Side-chain replacements in a minibinder against a bacterial PadR family regulator

A binder for this site on a bacterial PadR family transcriptional regulator faced a mixed surface, where tyrosine rings lay among acidic, basic and small polar side chains. Covering such a surface displaces water, so the benefit of packing has to outweigh the cost of burying polar groups.

Target sequence: MPRLPMPPGTLAMLVLRVLHSGPLHGYAIAQRIRALSDSVLDAEEGSLYPTLQRMLLEGWVKAEAGVSETGRQVRFYTLTREGAKQLKREVAEYEQATAAIQAILRTA

Starting binder, a helical protein of 72 residues: LSAEEERRLARLFRRLFREGWEDHPGNPEAAWKQAFKRFKREIRGLDVTPEVRFEIAEHLGEDFLAEEAAAQ

Modelled complex:
Amino acid sequence: MPRLPMPPGTLAMLVLRVLHSGPLHGYAIAQRIRALSDSVLDAEEGSLYPTLQRMLLEGWVKAEAGVSETGRQVRFYTLTREGAKQLKREVAEYEQATAAIQAILRTA
Amino acid sequence: LSAEEERRLARLFRRLFREGWEDHPGNPEAAWKQAFKRFKREIRGLDVTPEVRFEIAEHLGEDFLAEEAAAQ
């Protein structure tokens, strides 16, 4: 099963993207990223929690206690209005960087 | 996972997070990363799903940071 390292600086953007579709608890976010990338990308558990804590402090997400699909007490994360704005910025910056890199690779 | 087993894993992670905090004062991200890496190693071979181990660590990391802030 081919798997690539998470590109640096992209985890927060991907978390924002998957939460745009609705609230998810922390591990479900990791599962969603894996599913949407066809198992090419994994959000490492060691990076996911600190990223979520930073996003809480920035006001991009909010958290609420709830019950997971397996009946466990978990924290559900929800995208805020500021988080939706941040998602647009993150995607635009990523697309700009990707286009610049592709231009370099094409001229070689 | 029994309630007793969960409490034991919670105590383990709390100890590991405290060690991470001592090694990385003022840097909860580094403390958590260290603690979680060691936690995964310590529970290797136990019947604990990745979902459950993340949730145990998430809950206790939050409690530890709240306790440190309150102790100011």
């Amino acid at each position: 099963m081919p798997r690539l390292p998470m590109p640096p600086g992209t985890l927060a953007m991907l978390v924002l993207r998957v939460l745009h579709s609705g609230p998810l608890h922390g591990y479900a976010i990791a599962q969603r990223i894996r599913a949407l990338s066809d198992s090419v990308l994994d959000a490492e558990e060691g990076s996911l929690y600190p990223t979520l804590q930073r996003m809480l402090l920035e006001g991009w997400v909010k958290a609420e206690a709830g019950v997971s699909e397996t009946g466990r007490q978990v924290r559900f994360y929800t995208l805020t209005r500021e988080g939706a704005k941040q998602l647009k910025r993150e995607v635009a910056e990523y697309e700009q960087a990707t286009a610049a890199i592709q231009a370099i690779l094409r001229t070689a | 996972l029994s309630a007793e087993e969960e409490r034991r894993l919670a105590r383990l992670f709390r100890r590991l997070f405290r060690e991470g905090w001592e090694d990385h004062p003022g840097n909860p991200e580094a403390a958590w990363k260290q603690a979680f890496k060691r936690f995964k190693r310590e529970i290797r071979g136990l019947d604990v799903t990745p979902e459950v181990r993340f949730e145990i660590a998430e809950h206790l990391g939050e409690d530890f940071l709240a306790e440190e802030a309150a102790a100011q």

All structures were modeled, and every effect on binding is a prediction rather than a measurement. Each round was compared with the baseline, the best design up to that point.

Engineered into the starting design, F54→V loosened predicted binding. On the binder's third helix, F54 had rested against target G26, Y27, E45, L48 and Y49. With valine, no reliable complex emerged, perhaps because a short, branched side chain could not fill the ring's space. Phenylalanine stayed.

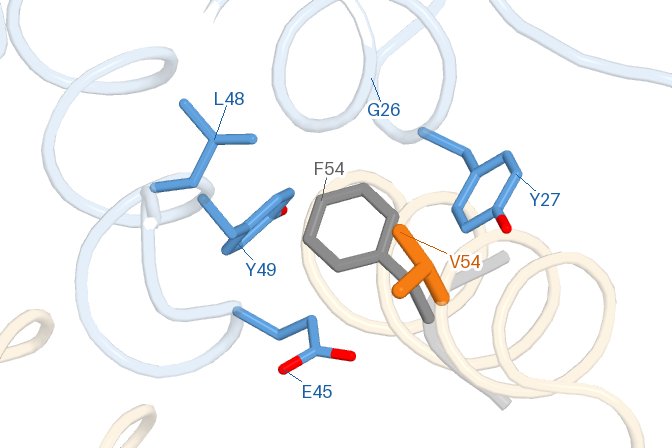
F54→V beside target G26, Y27, E45, L48 and Y49, with the old side chain gray, the new one orange and target residues blue. Dashes in these pictures mark polar contacts in a single prediction; the text counts only contacts that most of the models share.

Given E51→Q, the model expected greatly improved binding. The glutamate, also on the third helix, had touched target Y27 but lay near the negative charge of target E69. Glutamine kept the ring contact, hydrogen-bonded to E69 and reached target T70. Nearby, binder E55 traded a salt bridge with target R72 for a hydrogen bond to target S68. Turning repulsion into a hydrogen bond probably explained the gain, and this variant became the baseline.

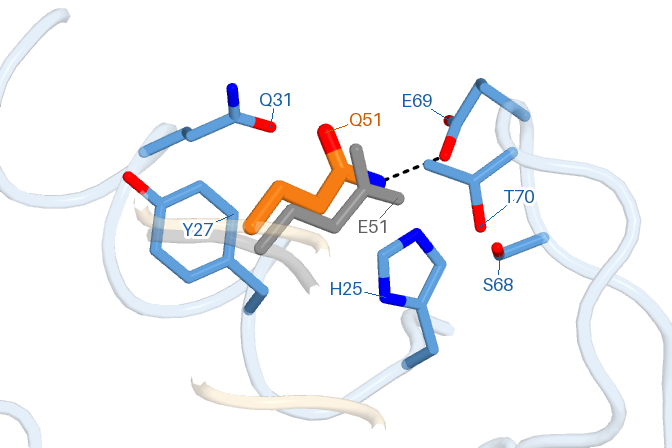
E51→Q with target Y27, S68, E69 and T70.

For E62→D, the predicted verdict was weaker binding. Both acids, farther along the third helix, formed a salt bridge with target R75, but other contacts disappeared, including that of binder P50 with target Y27. The shorter side chain may have shifted the binder in this setting. The replacement was set aside.

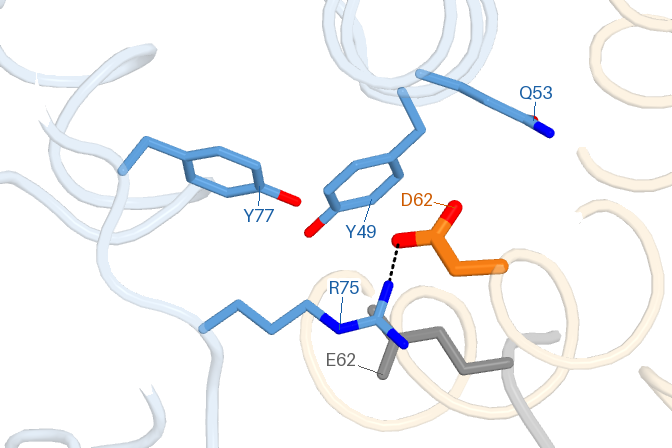
E62→D with target Y49, Q53, R75 and Y77.

Swapped into the baseline, L1→I impaired modeled binding and was dropped. Either residue at the binder's amino terminus only grazed target R72. Binder I56 lost contact with that arginine, and binder K33 with target P50, but the contacts offered no clear link to the replacement.

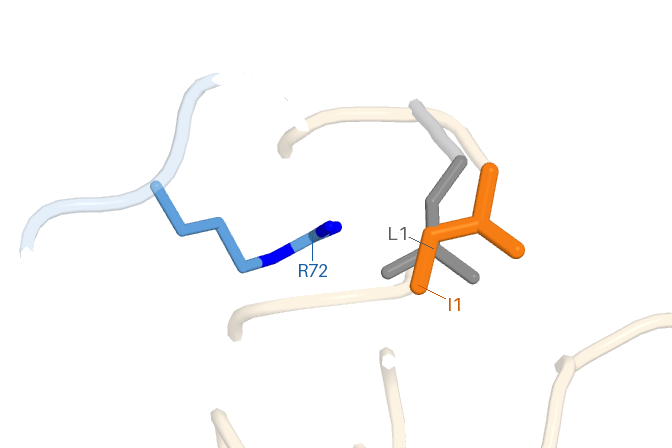
L1→I with target R72.

Swapping in K40→N, V52→Q and F54→L left a far weaker predicted binder. Binder K40, on the second helix, had brushed target E44, while V52 met target T70 and F54 covered the patch around target Y27 and Y49. The variant could not be placed with confidence and was discarded. Losing the ring was a plausible cause, though this round could not separate the replacements.

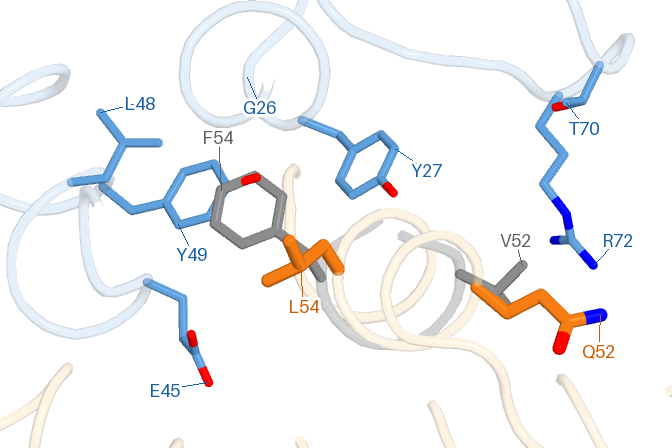
F54→L and V52→Q with target Y27, E45, Y49, T70 and R72.

Built into the baseline, R53→L loosened computed binding. This third-helix arginine had formed a salt bridge with target E45, whereas leucine found no lasting partner. The charge pairing appeared to matter, and arginine was retained.

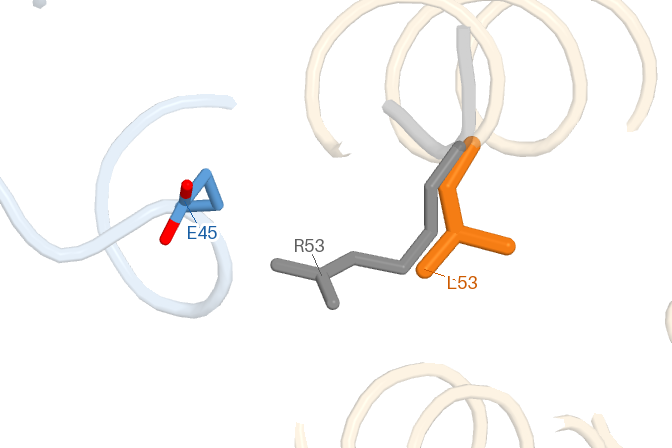
R53→L with target E45.

With E55→L, the model expected sharply diminished binding. From the third helix, E55 had hydrogen-bonded to target S68 and T70 and leaned on target R72 and V74. The leucine variant had no dependable bound arrangement and was rejected. Although E55 also lay near target E69, its hydrogen bonds probably outweighed that repulsion, and leucine could not replace them.

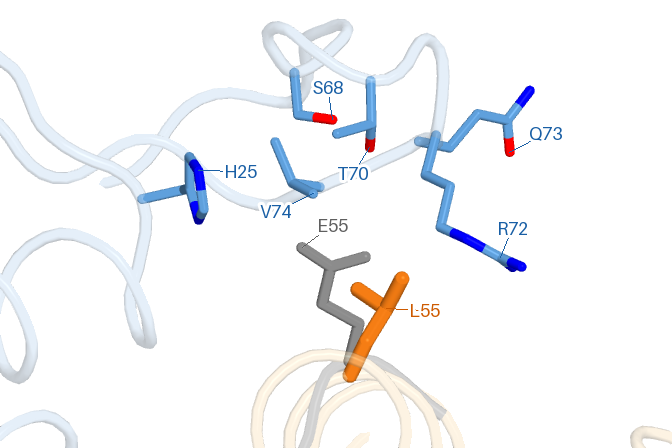
E55→L with target S68, T70, R72 and V74.

The replacement Q51→F was predicted to destabilize binding severely. Phenylalanine lay against target H25, Y27, R72 and V74 but gave up glutamine's contacts with target E69 and T70, and binder E55 lost its bond to target S68. The new packing apparently could not compensate for the disrupted polar network, so glutamine remained.

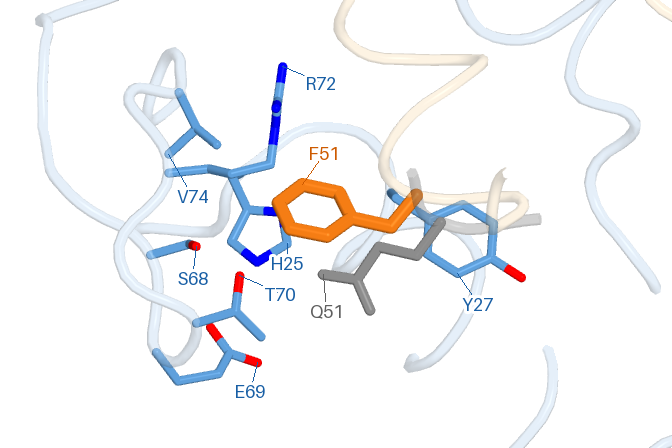
Q51→F with target H25, Y27, E69, T70, R72 and V74.

Introduced into the baseline, G61→A greatly boosted predicted binding. Glycine in the third helix had scarcely reached target Y49, while alanine's methyl group settled against it. Binder W32 also gained a hydrogen bond to the backbone of target E45. Filling a small gap probably helped, as may alanine's greater preference for helices. The new baseline carried both Q51 and A61.

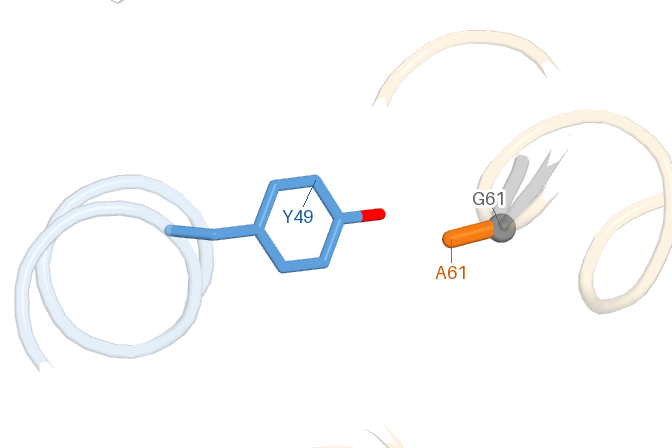
G61→A with target Y49.

Swapping in P50→M, Q51→N and F54→H produced a much weaker binder in the model. All the original residues had touched target Y27 from the first turns of the third helix, and Q51 had also bonded to target E69. No trustworthy complex was obtained, and no single replacement could be blamed. None was kept.

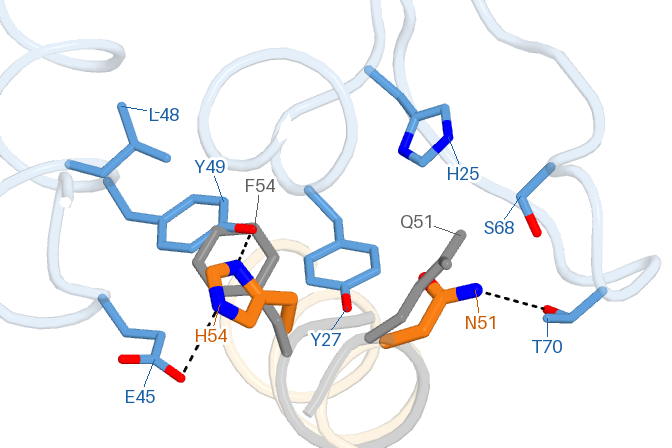
F54→H and Q51→N with target Y27, E45, Y49 and T70.

Engineered into the baseline, Q51→H loosened predicted binding. Histidine touched target H25, Y27, E69 and T70 but lacked glutamine's hydrogen bond to E69. As with phenylalanine, a ring seemed a poor substitute for a well-placed amide, and the baseline stood.

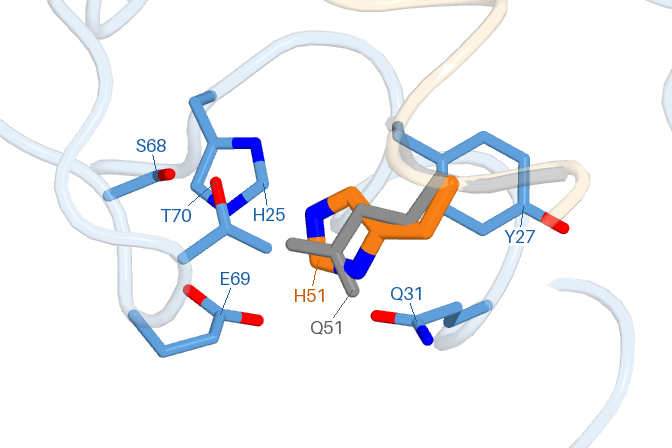
Q51→H with target H25, Y27, E69 and T70.

Given F36→Y, the model expected essentially unaltered binding. Either ring on the second helix lay against target E45, and tyrosine added a hydrogen bond to it. That bond may only have repaid the cost of taking the polar groups out of water. The baseline kept phenylalanine.

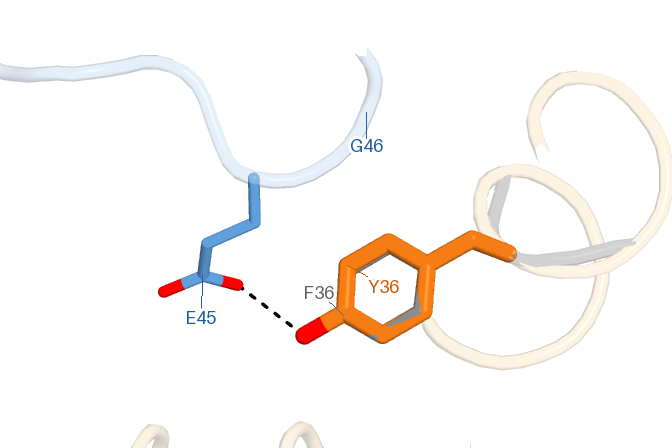
F36→Y with target E45 and G46.

For E55→H, the computed verdict was a less stable complex. Histidine hydrogen-bonded to target H25 in place of target S68 and T70, and binder Q51 lost its hold on target E69 and T70. This again suggested that glutamate, which was retained, helped secure that stretch of the target.

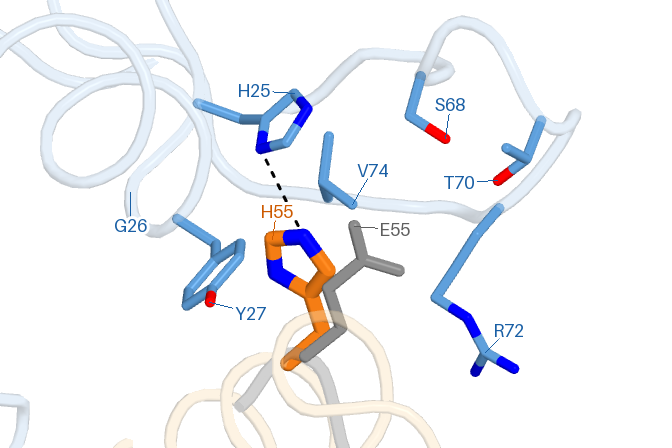
E55→H with target H25, S68, T70, R72 and V74.

Swapped in together, E29→G, E62→D and D63→R boosted modeled binding. Glycine on the second helix gave up most of the contact with target P50. Binder D62 kept the salt bridge to target R75 and hydrogen-bonded to target Y49, where glutamate had only packed. Binder position 63 had no persistent target contact before or after, while Q51 gained a bond to target Q31. All three replacements entered the baseline, with none individually credited. Since E62→D alone had fared worse in an earlier baseline, either its effect depended on context or its companions outweighed it.

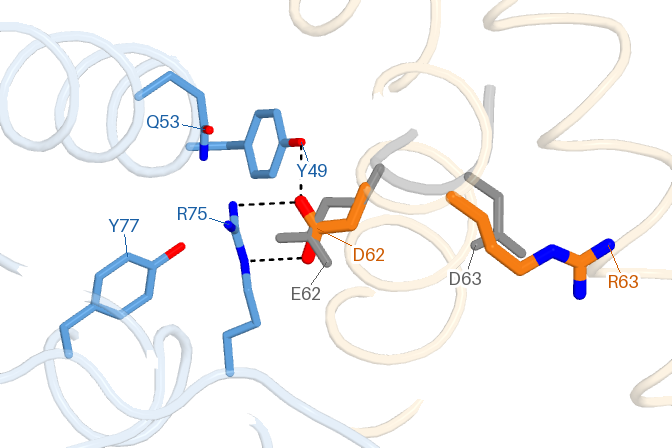
E62→D and D63→R with target Y49, Q53, R75 and Y77.

Swapping in K33→H, V52→W and E58→H left a far weaker predicted binder. On the second helix, H33 lost most of lysine's packing against target G46 and P50. On the third, W52 kept target R72 but lost target T70, while H58 stayed against target Y49 and added a hydrogen bond to target Y77. The individual effects were unresolved, and the set was dropped.

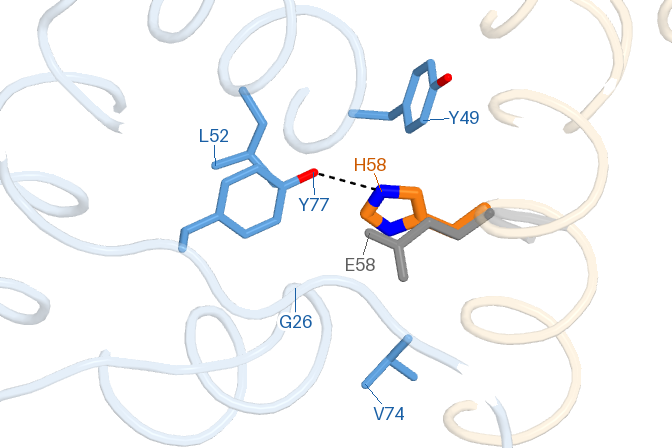
E58→H with target Y49, V74 and Y77.

Built into the baseline, L65→F loosened computed binding and was not kept. Both side chains, late in the third helix, only skimmed target Y49. Binder K33 lost contact with target P50, and binder Q51 its bond to target Q31, but the local contacts did not explain why.

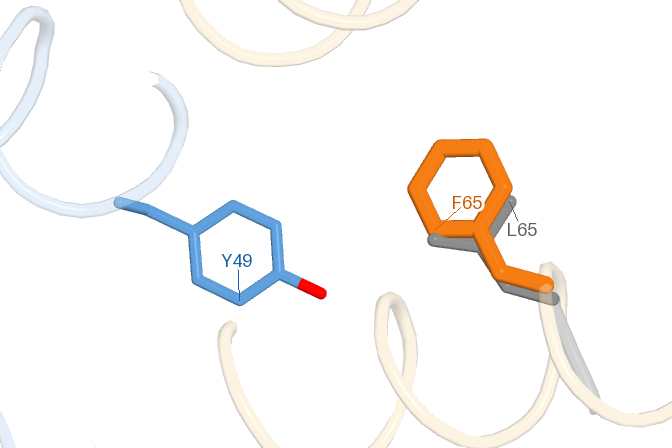
L65→F with target Y49.

The best design overall carried E29→G, E51→Q, G61→A, E62→D and D63→R. It had a confidently modeled interface and was predicted to bind far better than the start.

Final sequence: LSAEEERRLARLFRRLFREGWEDHPGNPGAAWKQAFKRFKREIRGLDVTPQVRFEIAEHLADRFLAEEAAAQ

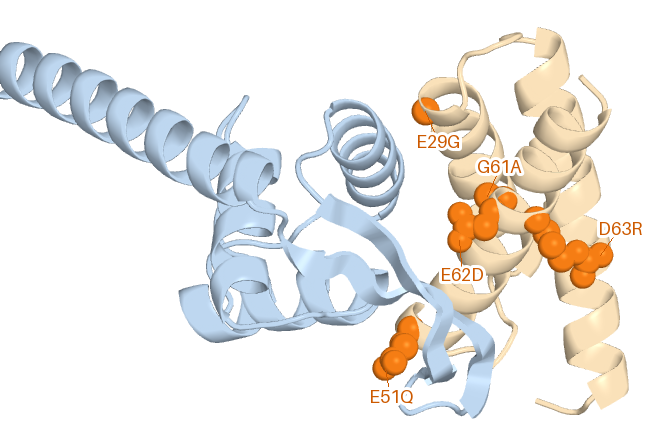
The final complex, with the target pale blue, the binder pale orange and side chains that differ from the start as orange spheres.

The predictions favored an interface carried mainly by the binder's third helix, supported by W32, K33 and F36 on the second. For packing, they favored phenylalanine at binder position 54, against target G26, Y27 and E45, and alanine over glycine at 61, against target Y49. For polar contacts, they favored glutamine's neutral amide at 51 beside target E69, a positive arginine at 53 for target E45, and glutamate at 55 for target S68 and T70. An acid at binder position 62 paired with target R75, although aspartate came out ahead only alongside G29 and R63. Position 36 accepted phenylalanine or tyrosine. The predictions argued against an acid or a ring at 51, leucine at 53, smaller side chains at 54, and leucine or histidine in place of the hydrogen-bonding glutamate at 55.